Engineer: The surface this binder covers is a patch of strands and loops on a DUF2147 domain-containing protein, with a hydrophobic stretch bordered by charged side chains.

Target: MRAIQTFALLAAILPSLALAQASPVGRWKTIDDETGKVKSIVEITESGGKLRGQVVEILQSDRGPNPTCDKCKGANKDKPIKGMTILWDLVQGGDGWEGGTILDPAKGKTYRSKAKLIDANRLGVSGCVAFICREQVWVRE

Starting design, a 63-residue minibinder: QYNIEEYKKRATPEELEELKRFREEYLRDEAADAAHGHHHHNPGSPEGQYVSFLHQLIDELLQ

This is the structural model for those sequences.
């Protein structure tokens, strides 16, 4: 009499649900760092390895509901801020995204920019002169 | 916040020139705003503190 013992090794396949990493792509509330109020919604998209941020809503404005960039130069001069690209050319590098440009449409000024996820719902967005940066925290919508 | 001594050690001549160009443009824009009766400078704001730090850094680098 032969006893055949087949040991079926059941490998518990743990689903790797953490393969999706948090990303700067999506819709973000911009915060007025003087008042703590939400100023706008910016939508960040990625194309060709570069991030682009576009104002999709204006929520607070001291110049009425449809402000324009009256202090901008070039193609953005006097254009509506809603729909305007204010963040561009960020590429992955360092501890996040770097090498970009951010426009402050209230002042019509551009700064070198970098960004990093603080966590899944908070994005640190910096404007820099040379290597000296000021970070603002955007909150995922 | 901003650490003036760390930034003084790091700054290159090229970065100092970039800082100086920013200050020149910033002051030019402030003067233009004042000529139109608009002056919205708030030195206590986060932006005001940042700009004040840049002015201090440039001045100390030029010593």
């Amino acid at each position: 009499m032969r006893a055949i013992q087949t040991f079926a090794l059941l490998a518990a396949i743990l689903p790797s649900l953490a393969l999706a990493q948090a990303s700067p792509v999506g819709r973000w509330k911009t915060i007025d760092d003087e008042t703590g109020k939400v100023k706008s919604i910016v939508e960040i998209t990625e194309s060709g390895g570069k991030l682009r941020g576009q104002v999709v809503e204006i929520l607070q404005s001291d110049r009425g509901p449809n402000p324009t960039c009256d202090k901008c130069k070039g193609a953005n001069k006097d254009k509506p801020i809603k729909g305007m690209t204010i963040l561009w050319d960020l590429v992955q590098g360092g501890d996040g995204w770097e090498g970009g440009t951010i426009l402050d449409p209230a002042k019509g000024k551009t700064y070198r920019s970098k960004a990093k996820l603080i966590d899944a719902n908070r994005l640190g967005v910096s404007g820099c002169v040379a290597f000296i940066c000021r970070e603002q925290v955007w909150v995922r919508e | 916040q901003y650490n003036i001594e760390e930034y003084k050690k790091r700054a290159t001549p090229e970065e100092l020139e970039e800082l100086k160009r920013f200050r020149e443009e910033y002051l030019r824009d402030e003067a233009a705003d004042a000529a139109h009766g608009h002056h919205h400078h708030n030195p206590g704001s986060p932006e005001g503190q940042y700009v004040s730090f840049l002015h201090q850094l440039i001045d100390e680098l030029l010593q």

How do they meet?

Analyst: All three binder helices gather around target V129, A130, F131 and I132, while acidic binder residues pair with nearby target lysines. Every structure and outcome here is a computed prediction, untested by experiment.

Engineer: Compare D29->A/L54->I with the starting design: which binds more tightly?

Analyst: Neither; they are predicted to be equivalent, so the start remains the running best. In helix 2, A29 gives up the salt bridge to target K109. In helix 3, I54 only grazes target V129 and I132, where leucine packed. The contacts don't explain why these losses are tolerated.

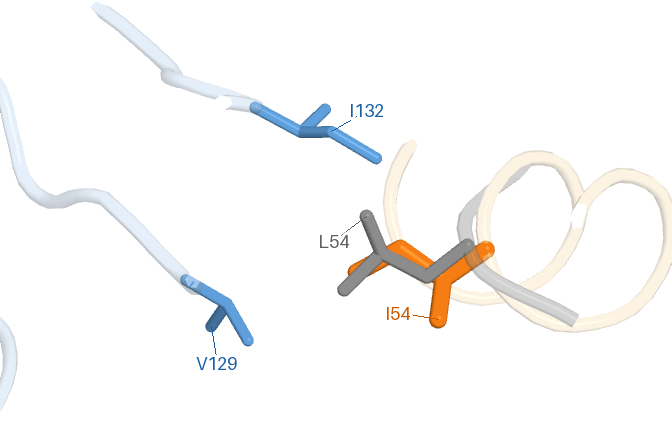
L54->I beside target V129 and I132, with the old side chain gray, the new one orange and target residues blue. Throughout, dashed lines are the polar contacts of just the one model drawn; some don't hold up in repeat predictions, and the text doesn't count them.

Engineer: Does Y26->E/E47->D bind less well than the running best?

Analyst: Yes, less well in the prediction. Binder E26 forms a salt bridge with target K109, which tyrosine hardly reached, and D47 keeps the bridge to target K107 while adding R134. Binder L19 loses target V129, but it did so in the previous design too, so the cause is unclear.

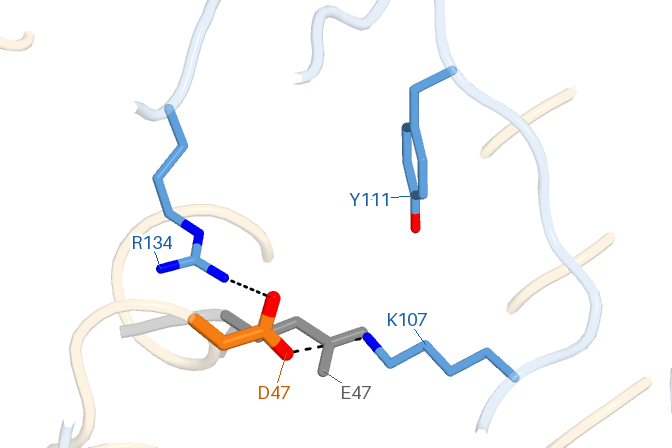
E47->D with target K107, Y111 and R134.

Engineer: Would you keep F22->W/N42->K or drop it?

Analyst: Keep it; predicted binding improves, making this the running best. In helix 2, phenylalanine lay against target Y111 and V129, whereas tryptophan rests on V129 alone. Binder loop position 42 skims target E34 either way. The larger ring may cover the valine better, but neither substitution is isolated.

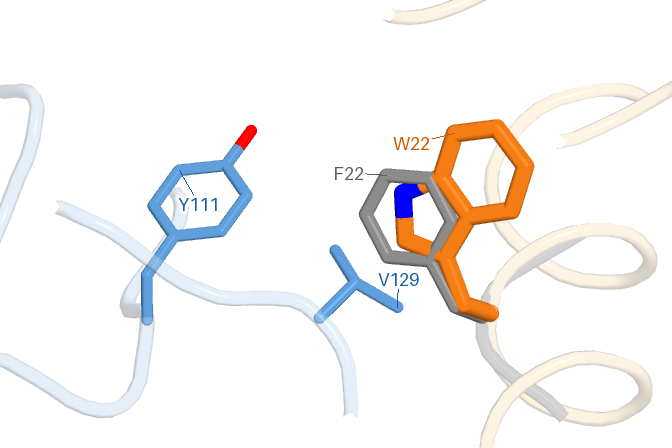
F22->W with target Y111 and V129.

Engineer: Is Y2->T/D29->E a stronger binder than the running best?

Analyst: No, it is predicted to be weaker. Binder E29 preserves the bridge to target K109, while T2 loses tyrosine's light touch on target I132, C133 and R134. That touch may matter, or the longer acid may fit less comfortably.

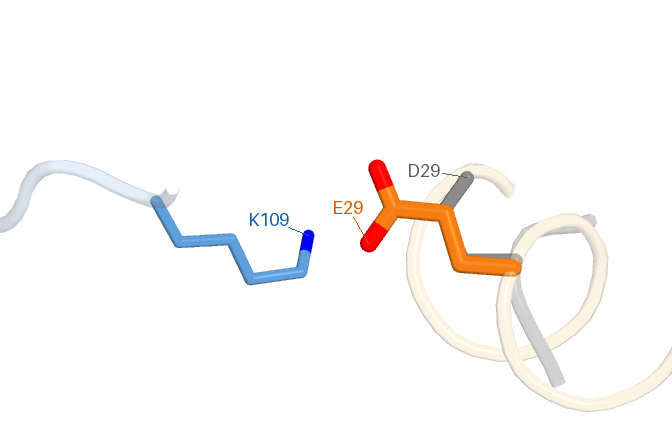
D29->E with target K109.

Engineer: Which binds more tightly, D33->E/E47->Q or the running best?

Analyst: Neither, as modelled, so nothing carries forward. Binder E33 still pairs with target K71. Binder Q47 trades the bridge to target K107 for hydrogen bonds to Y111 and R134, plausibly an even exchange.

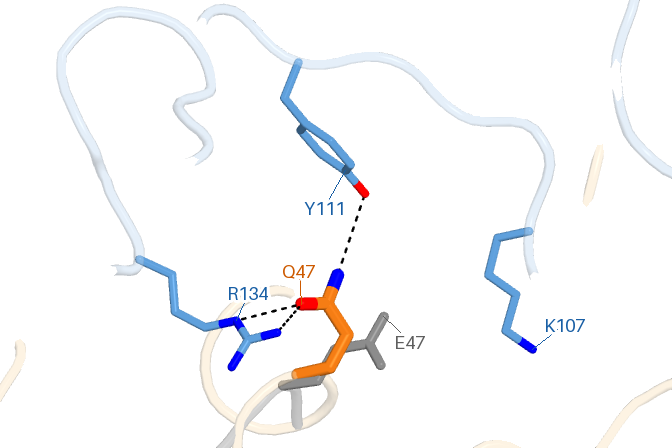
E47->Q with target K107, Y111 and R134.

Engineer: Does Y7->W/E25->Q bind less well than the running best?

Analyst: Yes, computed binding is weaker. In helix 1, W7 holds target F131 but loses I132, and the binder's neutral Q25 gives up salt bridges to target K73 and K109. Either loss could be responsible.

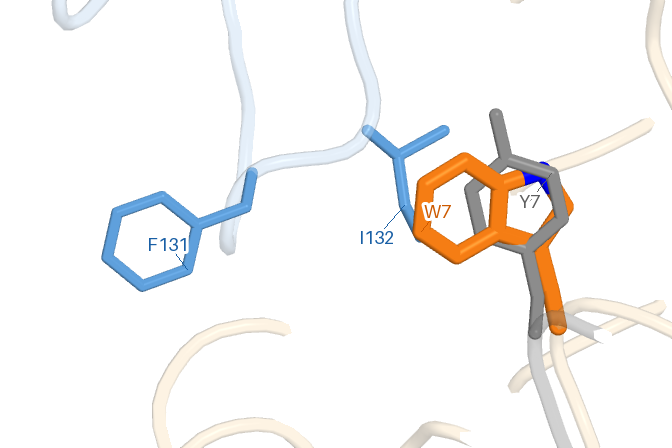
Y7->W with target F131 and I132.

Engineer: Would you keep or drop S45->K/Y50->D?

Analyst: Drop it; predicted binding suffers greatly, and the binder sits differently. Binder Y50 hydrogen-bonded to the backbone of target V129 and I132 and packed along that stretch. D50 instead makes a backbone hydrogen bond with target Q136. Binder position 45, formerly resting on target E34, now bridges to D32 and E34. Losing the tyrosine probably removes an anchor, though the lysine may contribute.

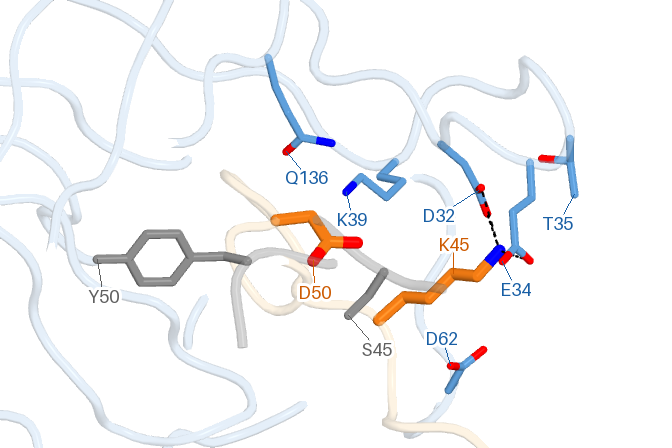
S45->K/Y50->D, with the old binder laid onto the new pose, near target D32, E34, D62 and Q136.

Engineer: Is Y7->W/E15->D stronger than the running best?

Analyst: No, it is modelled as weaker. Binder D15 touches target A130 and F131 as glutamate did, while W7 again loses target I132. The repeat suggests tryptophan fits poorly here, although it never appears alone.

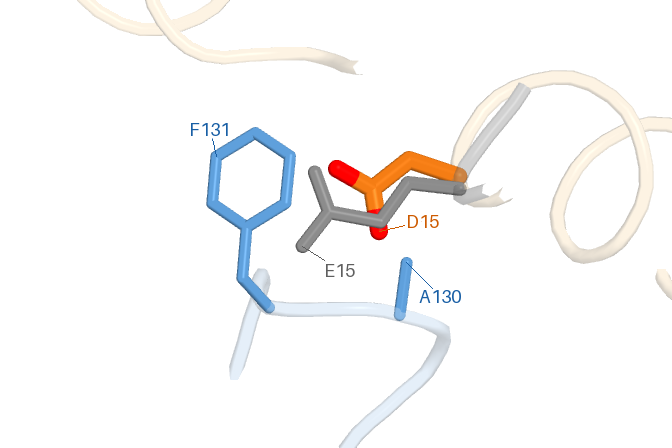
E15->D with target A130 and F131.

Engineer: Compare E47->M/L54->V with the running best: which binds more tightly?

Analyst: The running best, by a large predicted margin. Binder M47 leans on target R134 and loses the K107 bridge. The shorter binder V54 leaves target V129 and scarcely reaches I132. Since glutamine at 47 lost that bridge without apparent cost, thinner hydrophobic packing is the likelier cause.

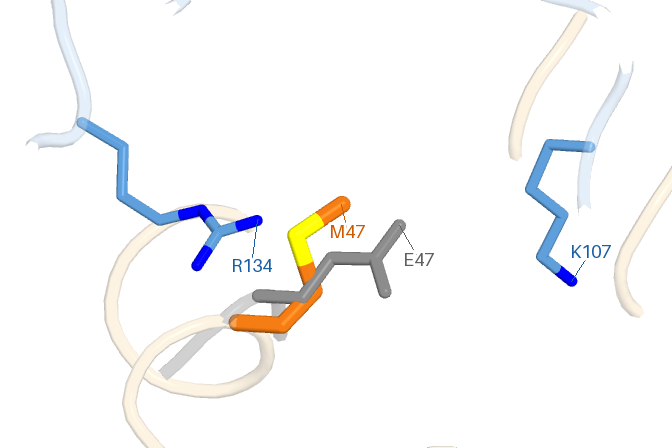
E47->M with target K107 and R134.

Engineer: Does E15->W/L19->M bind less well?

Analyst: No, just as well in the prediction, so the running best stands. Binder W15 covers target A130 and F131 as glutamate did, and M19 keeps target I132 but loses A130. The added bulk finds no new partner.

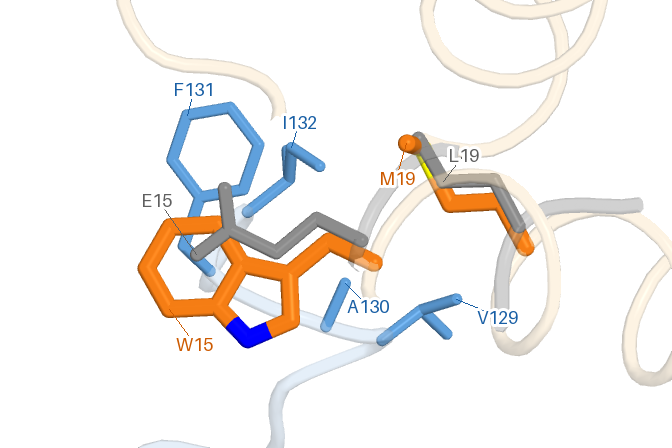
E15->W/L19->M with target V129, A130, F131 and I132.

Engineer: Would you keep or drop Y7->K/K42->N?

Analyst: Keep it; modelled binding improves, and it becomes the running best. Binder K7 contacts target F131 and I132 as tyrosine did, presumably through its hydrocarbon stem. Position 42 returns to asparagine, still brushing target E34. No new contact explains the gain.

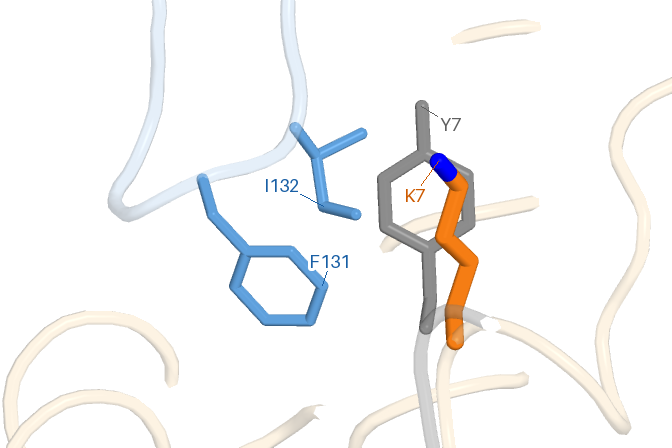
Y7->K with target F131 and I132.

Engineer: Is Y2->E/D33->E a stronger binder?

Analyst: No, it is predicted to be far weaker, in a different pose. Binder E33 retains the bridge to target K71, but E2 loses the faint contact with target C133 and R134. D33->E was tolerated earlier, and both designs replacing Y2 suffer, which points tentatively to the tyrosine.

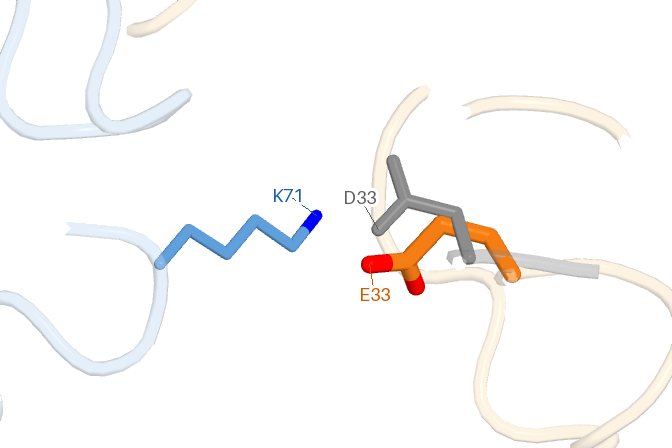
D33->E with target K71.

Engineer: Which binds more tightly, E15->A/R21->A or the running best?

Analyst: The new design, as computed, so it takes over. Binder A15 keeps target F131 and releases A130; position 21 has no lasting target contact before or after. Alanine may stabilize helix 2, or removing a charge beside F131 may help.

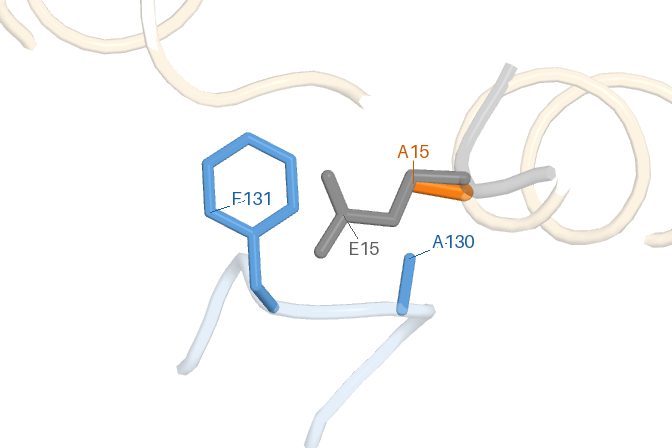
E15->A with target A130 and F131.

Engineer: Does A15->D/L54->F bind less well?

Analyst: Yes, far less well in the prediction. Binder D15 regains target A130, and F54 spreads beyond target V129 and I132 to Y111, G127 and C128. But the binder shifts, its K7 losing target I132 and its R10 losing F131. The ring may be too bulky to seat properly.

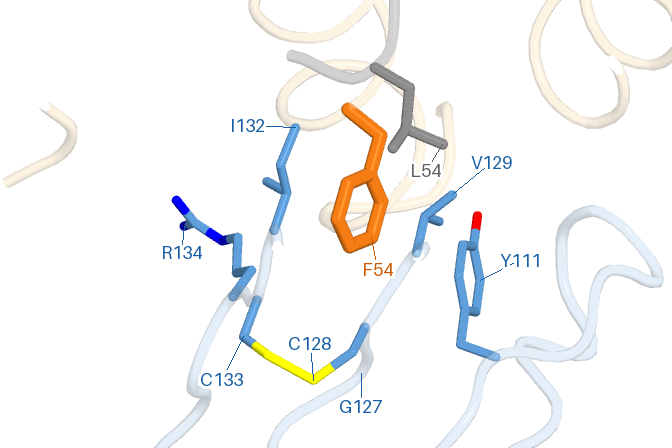
L54->F, with the old binder laid onto the new pose, near target Y111, G127, C128, V129 and I132.

Engineer: Would you keep or drop E25->D/E47->Y?

Analyst: Either way; expected binding doesn't shift, and the running best stays. Binder position 25 exchanges a slight touch on target K73 for a bridge to K109. Binder Y47 lies against target K107 and R134 without glutamate's bridge. The changes may cancel.

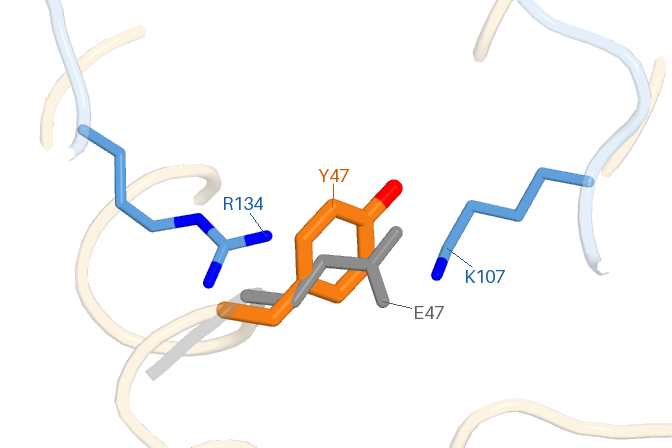
E47->Y with target K107 and R134.

Engineer: Is L19->A/F53->L stronger than the running best?

Analyst: No, it is modelled as much weaker. Binder position 19 still grazes target V129 and A130, and 53 still meets target I132, so their own contacts explain little. Shrinking both may loosen the packing between the binder's helices.

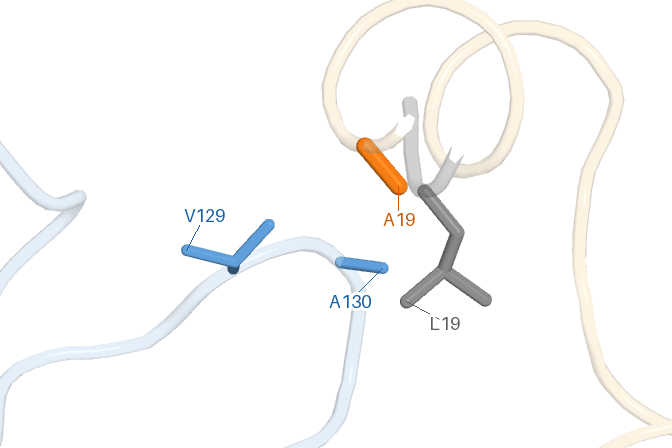
L19->A with target V129 and A130.

Engineer: Compare K7->M/A15->S with the running best: which binds more tightly?

Analyst: Neither; predictions put them level, so the substitutions aren't kept. Binder M7, flexible like lysine, maintains target F131 and I132, and S15, small like alanine, stays against F131.

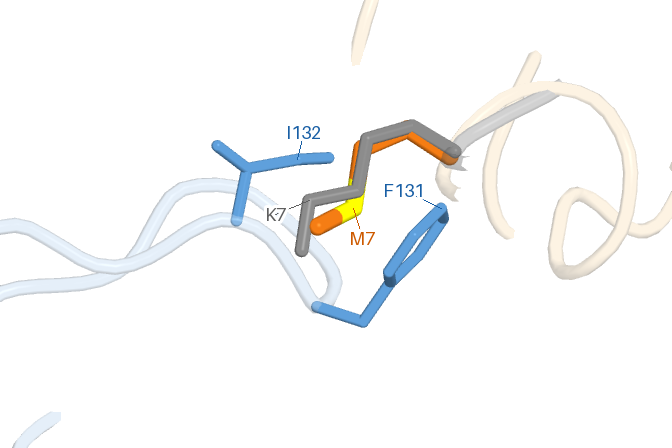
K7->M with target F131 and I132.

Engineer: Does R10->Q/I58->V bind less well?

Analyst: No, just as well as computed, leaving the running best unchanged. Binder Q10 rests on target F131 as arginine did, suggesting the charge is dispensable. Neither residue at binder position 58 consistently reaches the target.

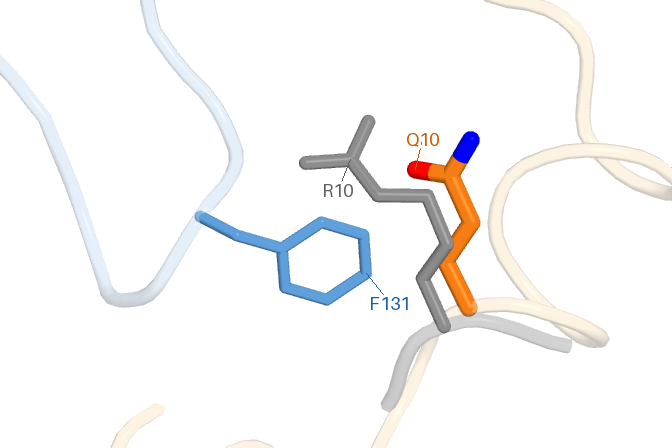
R10->Q with target F131.

Engineer: Which design is best overall?

Analyst: The one carrying Y7->K/E15->A/R21->A/F22->W. It is predicted to bind far better than the start, with a confidently modelled interface.

Final design: QYNIEEKKKRATPEALEELKAWREEYLRDEAADAAHGHHHHNPGSPEGQYVSFLHQLIDELLQ

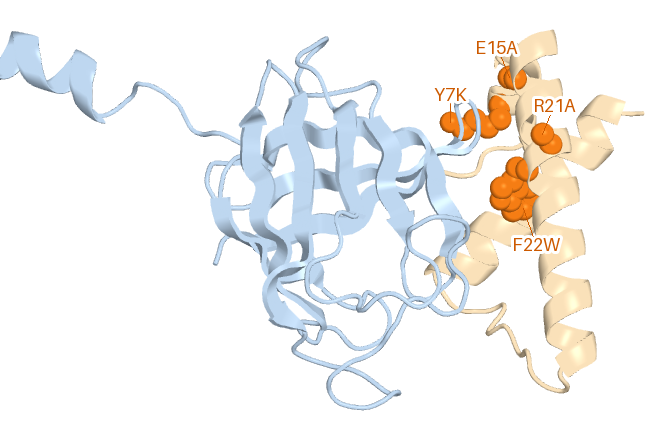
The whole final complex, target pale blue and binder pale orange, with side chains that differ from the start as orange spheres.

Engineer: What does this target want from a binder?

Analyst: The predictions favor a snug hydrophobic fit around target V129 through I132. On the binder, that means Y50 for backbone hydrogen bonds, leucine at 54, F53 and L57 against target I132, and W22 on V129. Beside target F131, they favor a flexible lysine or methionine at binder position 7 and accept a small residue at 15. Binder D29 and D33 pair with target lysines at the rim, while position 47 tolerates glutamine or tyrosine.

Because substitutions came in pairs, individual blame is inferred, but the predictions argue against aspartate at 50, valine or phenylalanine at 54, tryptophan at 7, replacing Y2, and shrinking L19 and F53 together. Extra salt bridges or contacts do not by themselves improve predicted binding.